The target is a DUF6314 domain-containing protein from Palleronia.

Target sequence: MTPQLEDFEGAWRLTRIVADRRDTPDANFTGSARFTPDGPVLRYVETGRLEMGETVLEAEQSHLWRMDGNRFRVCFADGRPFHSFDASVLQPEARHDCAPDLYLVRYDFTAWPAWTAEWTVTGPRKDYVATSRYSRPDR

Starting minibinder sequence: MRELEVRAVDRKDGRVVDEMRLRTDSTPPVVIYLPASDSEVRVVDVATGRVLSVSDDDRVEIA

Co-folded model of the target and the binder:
């Protein structure tokens, strides 16, 4: 069964590895994410530690998630569309095309409640893959 | 301790389209990945409001 919007609600353990093909050490993020209801939307907030080489910093970022017909719709913090994907598919793909750059995401819900998002980003000045892994904090 | 805001700003209308907040005690180069292409990336010191860096690249160095 595919996850419904409400199935994302609550806290998640989050790890992310960013592999940058521009000859840079991998960036590692370790922290948590939370989806909080706000009317028909879920507010997504992630917080954690970002490590690259010897550099360590705390980071926070947010997005909005909503249901739009048979699709999940993800928006930037100001409500502008970011991407959308089919809510009836366990491994949906989506595209965020802002020429000259291309952002592709692959979600994988086959091991729910563990799930992943893999962003592949290419462009004249961008060439990286960011793989995020989500799991519930208990167990 | 330094609090920074990394903002992706739409080149046409100047609206902030994505943002990330950072806290750090150091100044070494940092790579920040924001999925907001066709945007200008600005690093802002939260305490002063000063823009510390402007980049066309997701990889933003914090001085």
């Amino acid at each position: 069964m595919t996850p419904q919007l409400e199935d994302f609600e609550g806290a998640w353990r989050l790890t992310r590895i960013v592999a940058d093909r521009r000859d840079t050490p991998d960036a590692n993020f370790t922290g948590s994410a939370r989806f909080t209801p706000d009317g028909p939307v879920l507010r997504y907030v992630e917080t954690g530690r970002l490590e690259m080489g010897e550099t360590v910093l705390e980071a926070e970022q947010s997005h909005l998630w909503r249901m739009d017909g048979n699709r999940f719709r993800v928006c930037f913090a100001d409500g502008r569309p970011f991407h959308s994907f089919d809510a009836s598919v366990l491994q949906p793909e989506a595209r965020h095309d802002c020429a000259p750059d291309l952002y592709l995401v692959r979600y994988d819900f086959t091991a729910w409640p563990a799930w992943t998002a893999e962003w592949t980003v290419t462009g004249p000045r961008k060439d990286y893959v960011a793989t995020s892994r989500y799991s519930r904090p208990d167990r | 301790m330094r609090e920074l805001e990394v903002r992706a700003v739409d080149r046409k209308d100047g609206r902030v389209v994505d943002e990330m907040r950072l806290r750090t005690d150091s100044t070494p180069p940092v790579v920040i990945y924001l999925p907001a292409s066709d945007s200008e990336v600005r690093v802002v010191d939260v305490a002063t409001g000063r823009v510390l860096s402007v980049s066309d690249d997701d990889r933003v160095e914090i001085a």

All structures and binding changes described here are computed predictions, and none has been measured.

The first round combines Arg21→Lys, Arg23→Ser and Leu34→Ile. On the binder's second strand, Arg21 and Arg23 pair backbone to backbone with target Glu60 and Glu58, and Arg23 also forms a salt bridge with Glu58. Loop residue Leu34 grazes target Gln61 and Tyr103. The predicted outcome is no real change in binding, so the starting design remains the parent sequence, the one on which the next substitutions are made. Both backbone pairings survive while the salt bridge goes, which suggests that the bridge is dispensable.

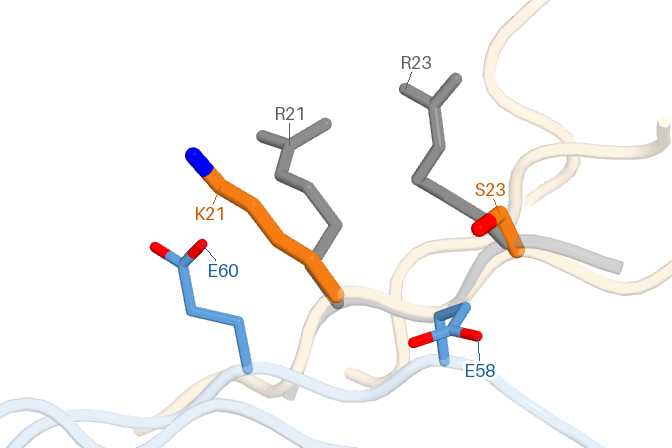
Arg21→Lys and Arg23→Ser beside target Glu58 and Glu60, with old side chains in gray, new ones in orange and target residues in blue. Throughout, dashed lines are the polar contacts of just the one model drawn; the text follows the consensus of the predictions, so the two can differ.

Val17→Asn replaces a second-strand residue that rests against target Arg80. The substitution is predicted to be neutral for binding and is not kept. Asn17 only brushes target Phe76 and Arg80, but binder Arg15 and Val16 pick up contacts with Arg80 and may compensate.

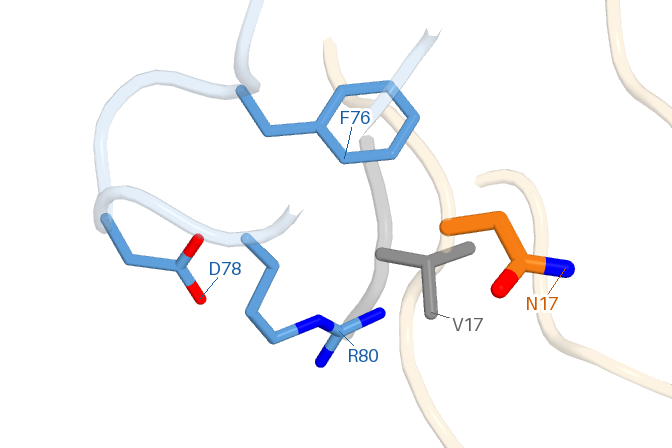
Val17→Asn near target Phe76, Asp78 and Arg80.

Pro35→Val changes a loop residue lying against target Phe82 and Tyr103. When it enters the parent sequence, modelled binding improves, and Val35 is carried forward. The valine keeps both contacts and also reaches target Phe76 and His96, so a branched hydrophobic side chain probably covers this aromatic patch more fully.

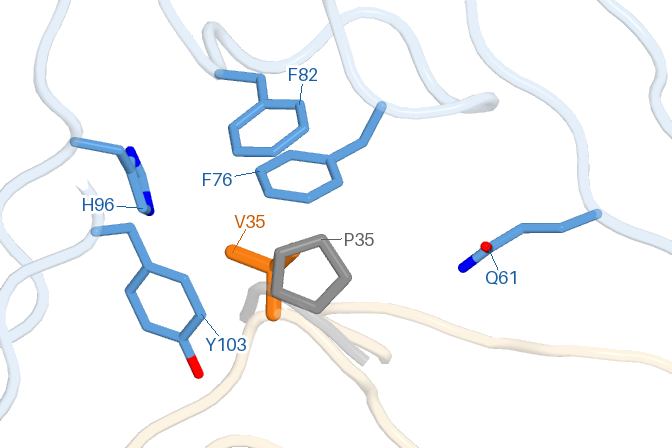
Pro35→Val among target Phe76, Phe82, His96 and Tyr103.

Arg21→Gln alters the strand residue paired with the backbone of target Glu60. The computed outcome is a loss of binding, and Arg21 stays. Gln21 retains the backbone hydrogen bond. Since lysine is tolerated in the first round, a positive charge near Glu60 may help even without a direct salt bridge.

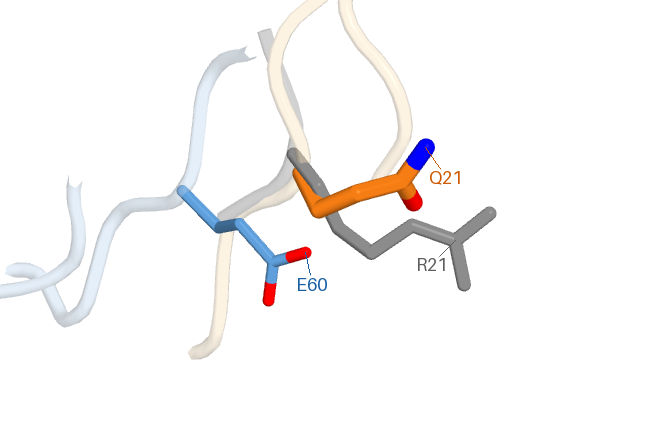
Arg21→Gln opposite target Glu60.

Asp58→Glu lengthens a loop residue that forms a salt bridge with target Arg22 in the parent sequence. It is predicted to be detrimental to binding and is dropped. Glu58 instead bridges to target Lys126 and hydrogen-bonds with Tyr103 and Tyr128. Meanwhile binder Leu34 and Ser37 lose their respective bonds to target Tyr103 and Cys98, a cost that may outweigh the gains.

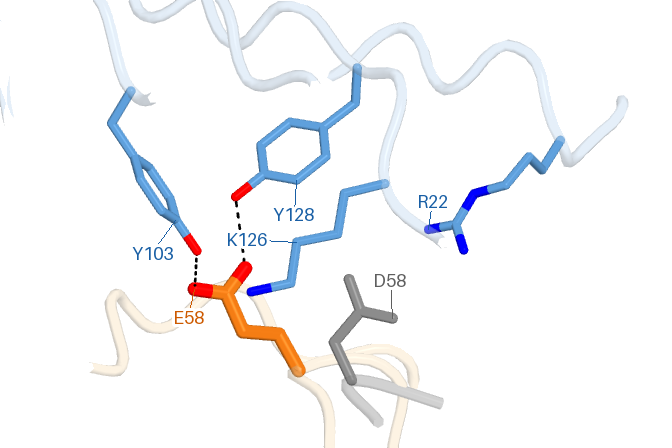
Asp58→Glu with target Arg22, Tyr103, Lys126 and Tyr128.

Tyr33→Leu replaces a third-strand ring that lies against target Val18, Asp20 and Tyr128 and hydrogen-bonds to Asp20. With this substitution, predicted binding declines, so Tyr33 remains. Leu33 makes only glancing contact with target Gln61 and Tyr128, and the binder shifts position. The site seems to need the reach of the ring, its hydroxyl, or both.

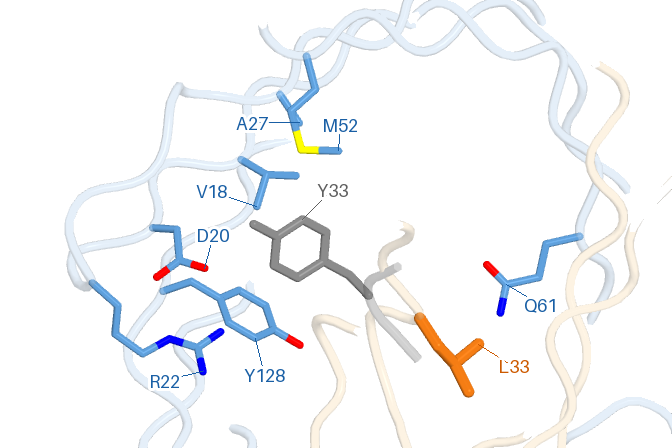
Tyr33→Leu and nearby target residues, including Val18, Asp20, Gln61 and Tyr128.

The next round joins Val17→Leu, Asp18→Pro and Asp58→Gly. In the parent sequence, Val17 skims target Phe76 and Arg80, its strand neighbour Asp18 bonds to target Gln61 and leans on Phe76, and Asp58 pairs with target Arg22. The outcome is a large predicted loss of binding, and all three are discarded. The variant cannot be placed reliably on the target. Proline removes both a carboxylate and a backbone NH from the strand, but no single substitution can be blamed.

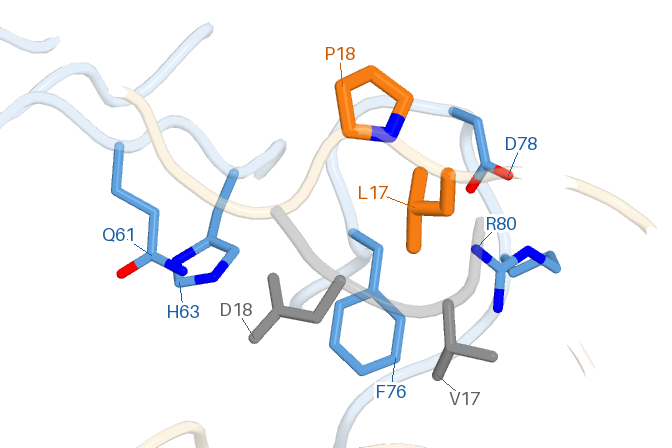
Val17→Leu and Asp18→Pro, laid onto the parent's pose, near target Gln61, His63, Phe76 and Arg80.

Asp18→Met changes only the residue that contacts target Gln61 and Phe76. It is predicted to be highly detrimental to binding, and Asp18 stays. Again no dependable binding arrangement emerges. Methionine cannot reproduce the hydrogen bonding of a short carboxylate, which points to Asp18 as a polar anchor.

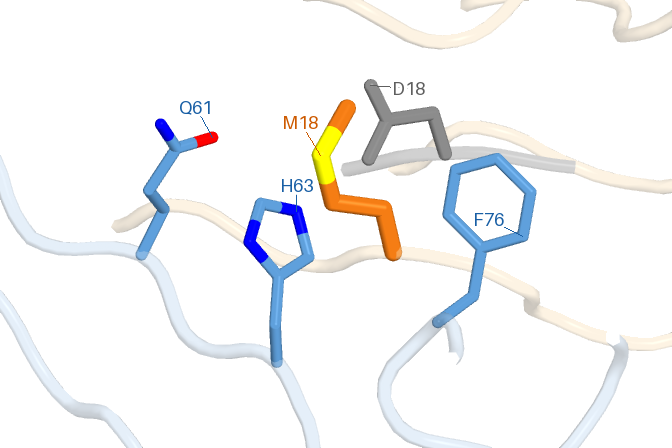
Asp18→Met beside target Gln61, His63 and Phe76.

Val16→Trp enlarges a loop residue whose backbone hydrogen-bonds to target Arg80. When it is introduced, computed binding holds steady, and the parent sequence is unchanged. Trp16 makes the same backbone bond and adds no packing, so the side chain appears to matter little.

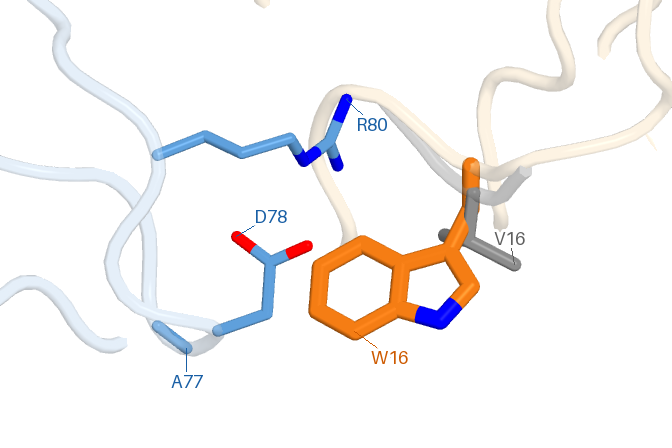
Val16→Trp near target Ala77, Asp78 and Arg80.

Ser37→Pro replaces a loop serine that touches target Cys98 and Asp101, hydrogen-bonding to Asp101 and to the Cys98 backbone. The predicted outcome is a large gain in binding, and Pro37 joins Val35 in the parent sequence. The proline sits against target Phe82, His96 and Tyr103, while binder Asp18 regains a hydrogen bond to target His63. A compact nonpolar ring likely suits these aromatic side chains, and it may also stiffen the loop.

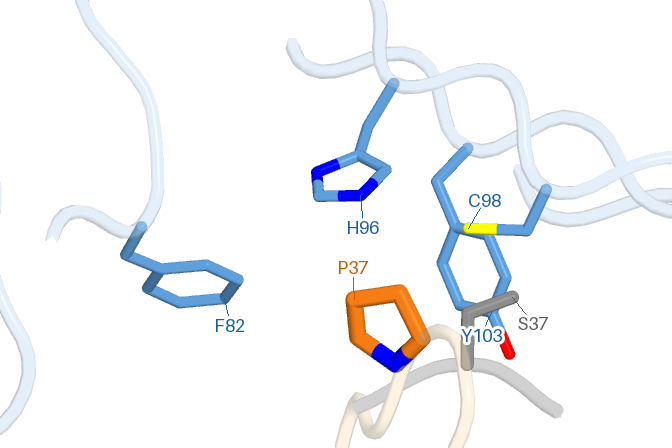
Ser37→Pro with target Phe82, His96, Cys98 and Tyr103, the old binder laid onto the new pose.

Pro29→Met alters the loop just before the third strand, where the backbone hydrogen-bonds to target Thr55. It is expected to harm binding greatly and is not kept. Met29 lacks that bond and scarcely meets target Met52 and Thr55, and binder Val30 comes away from Met52. The same bond disappears in the favorable Pro35→Val round, so the loop shape set by proline may matter more than the bond does.

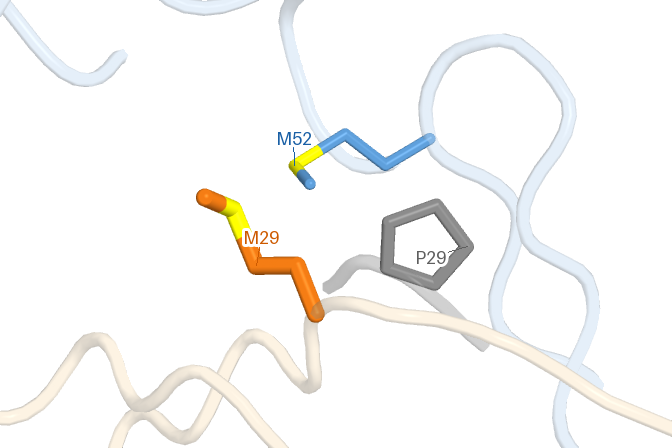
Pro29→Met near target Met52, the old binder laid onto the new pose.

Pro29→Gln, Val35→Met and Asp58→Leu come together. Pro29 bonds to target Thr55, and Val35 nestles against target Phe82, Tyr103 and Trp119. Asp58 now hydrogen-bonds to target Tyr103 and Tyr128 and forms a salt bridge with Lys126. With all three introduced, predicted binding declines sharply, and the parent sequence stands. No trustworthy complex is obtained. Leucine cannot make the polar contacts of Asp58, though any of the substitutions could contribute.

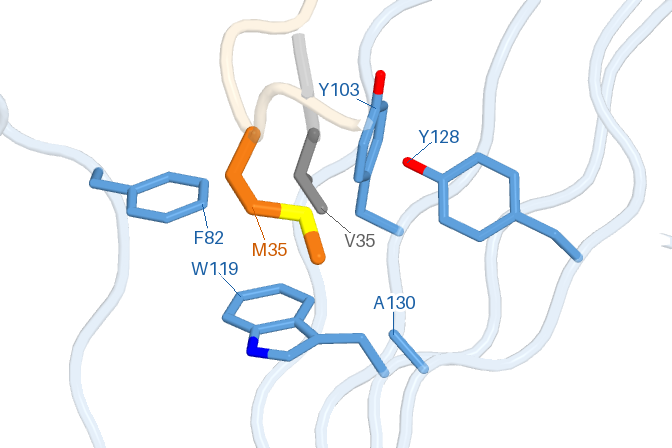
Val35→Met among target Phe82, Tyr103, Trp119, Tyr128 and Ala130.

Asp57→Tyr replaces a loop residue that forms a salt bridge with target Arg22 and touches Arg125. The modelled outcome is a large loss of binding, so Asp57 stays. Tyr57 lies along target Arg125 and Lys126 but has no salt bridge. This basic patch apparently prefers a negative charge to extra bulk.

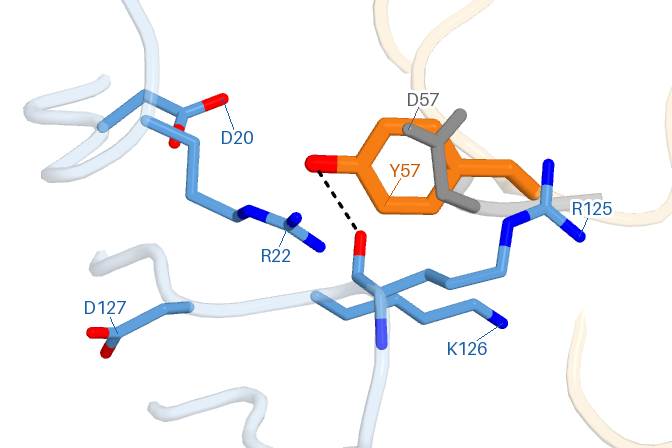
Asp57→Tyr with target Asp20, Arg22, Arg125, Lys126 and Asp127.

Pro37→Trp puts a large aromatic group where proline meets target Phe82, His96 and Tyr103. It is predicted to be detrimental to binding, and Pro37 is retained. Trp37 keeps those partners, reaches target Cys98 and Trp119, and hydrogen-bonds to His96. These richer contacts do not explain the loss, which may reflect a looser loop or small displacements elsewhere.

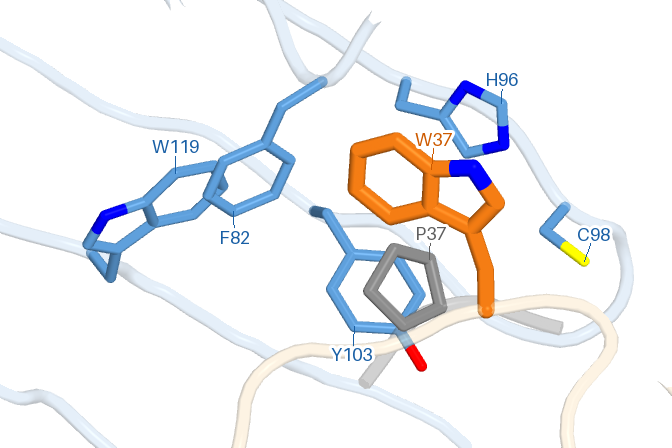
Pro37→Trp among target Phe82, His96, Cys98, Tyr103 and Trp119.

Arg21→Pro changes the strand position paired with target Glu60. When it enters the parent sequence, computed binding falls steeply, and it is dropped. Pro21 still shows a backbone bond to Glu60 and rests against it, but binder Asp18 loses its bond to target His63. Proline lacks positive charge, as glutamine does, and its missing backbone NH probably weakens the strand pairing as well.

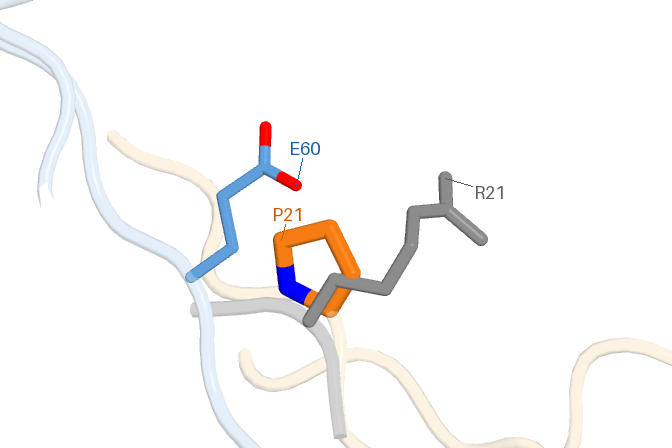
Arg21→Pro opposite target Glu60.

Another round combines Glu19→Val, Met20→Leu and Pro28→Arg. On the second strand, Glu19 grazes target Glu60 and Gln61, and Met20 sits on target Ala59. Loop residue Pro28 lies against target Leu57. The predicted outcome is a gain in binding, and all three are carried forward. Val19 and Leu20 touch the target only lightly, whereas Arg28 forms a salt bridge with target Glu54 and binder Ile32 settles onto target Leu57. The new charge pair is a plausible cause, but no variant isolates it.

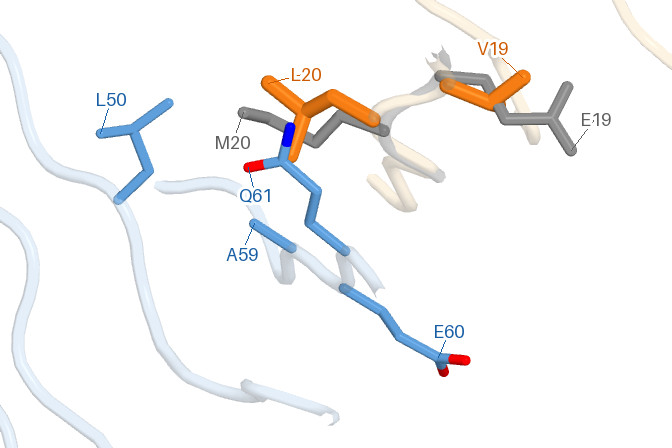
Met20→Leu and Glu19→Val near target Leu50, Ala59, Glu60 and Gln61.

Asp13→Thr removes a loop carboxylate that forms a salt bridge with target Arg80. It is predicted to be neutral for binding and is not adopted. Thr13 has no lasting target contact, and binder Val17 also leaves Arg80, suggesting that these contacts contribute little.

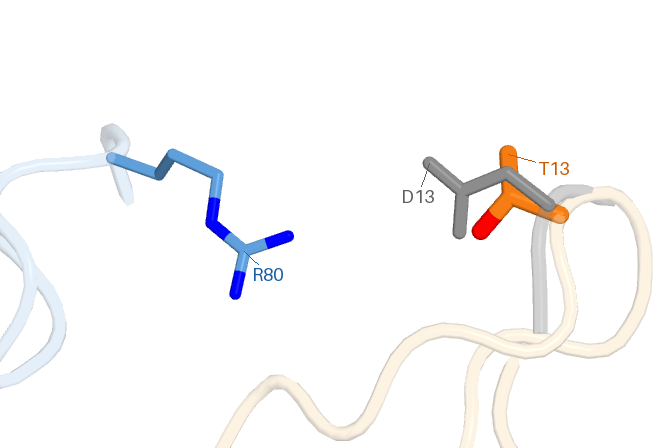
Asp13→Thr near target Arg80.

The best design overall carries Glu19→Val, Met20→Leu, Pro28→Arg, Pro35→Val and Ser37→Pro. It is predicted to bind far better than the start, with a confidently modelled interface.

Final sequence: MRELEVRAVDRKDGRVVDVLRLRTDSTRPVVIYLVAPDSEVRVVDVATGRVLSVSDDDRVEIA

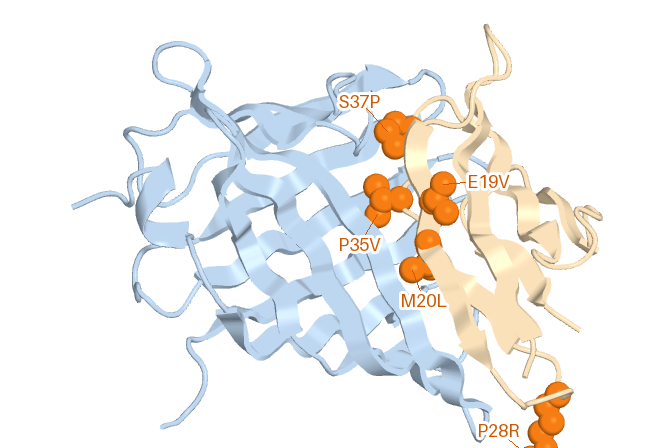
The final complex, with the target in pale blue, the binder in pale orange and side chains that differ from the start as orange spheres.

The predictions favor a binder whose second strand pairs with the backbone of target Glu58 and Glu60, with a positive side chain at binder position 21 and Asp18 bonding to target Gln61 and His63. The clearest gains come from compact nonpolar residues, Val35 and Pro37, on the target's aromatic patch of Phe82, His96, Tyr103 and Trp119. The predictions also favor keeping Tyr33 against target Asp20, Pro29 ahead of the third strand, and Asp57 and Asp58 beside target Arg22 and Lys126. Arg28 facing target Glu54 may help, although it is tested only alongside Val19 and Leu20.

Binder positions 13, 16 and 17, near target Arg80, tolerate the single substitutions tried without benefiting from them. The changes to avoid, by prediction, are proline or glutamine at 21, methionine at 18 or 29, leucine at 33, tryptophan in place of Pro37, tyrosine at 57 and even the conservative glutamate at 58.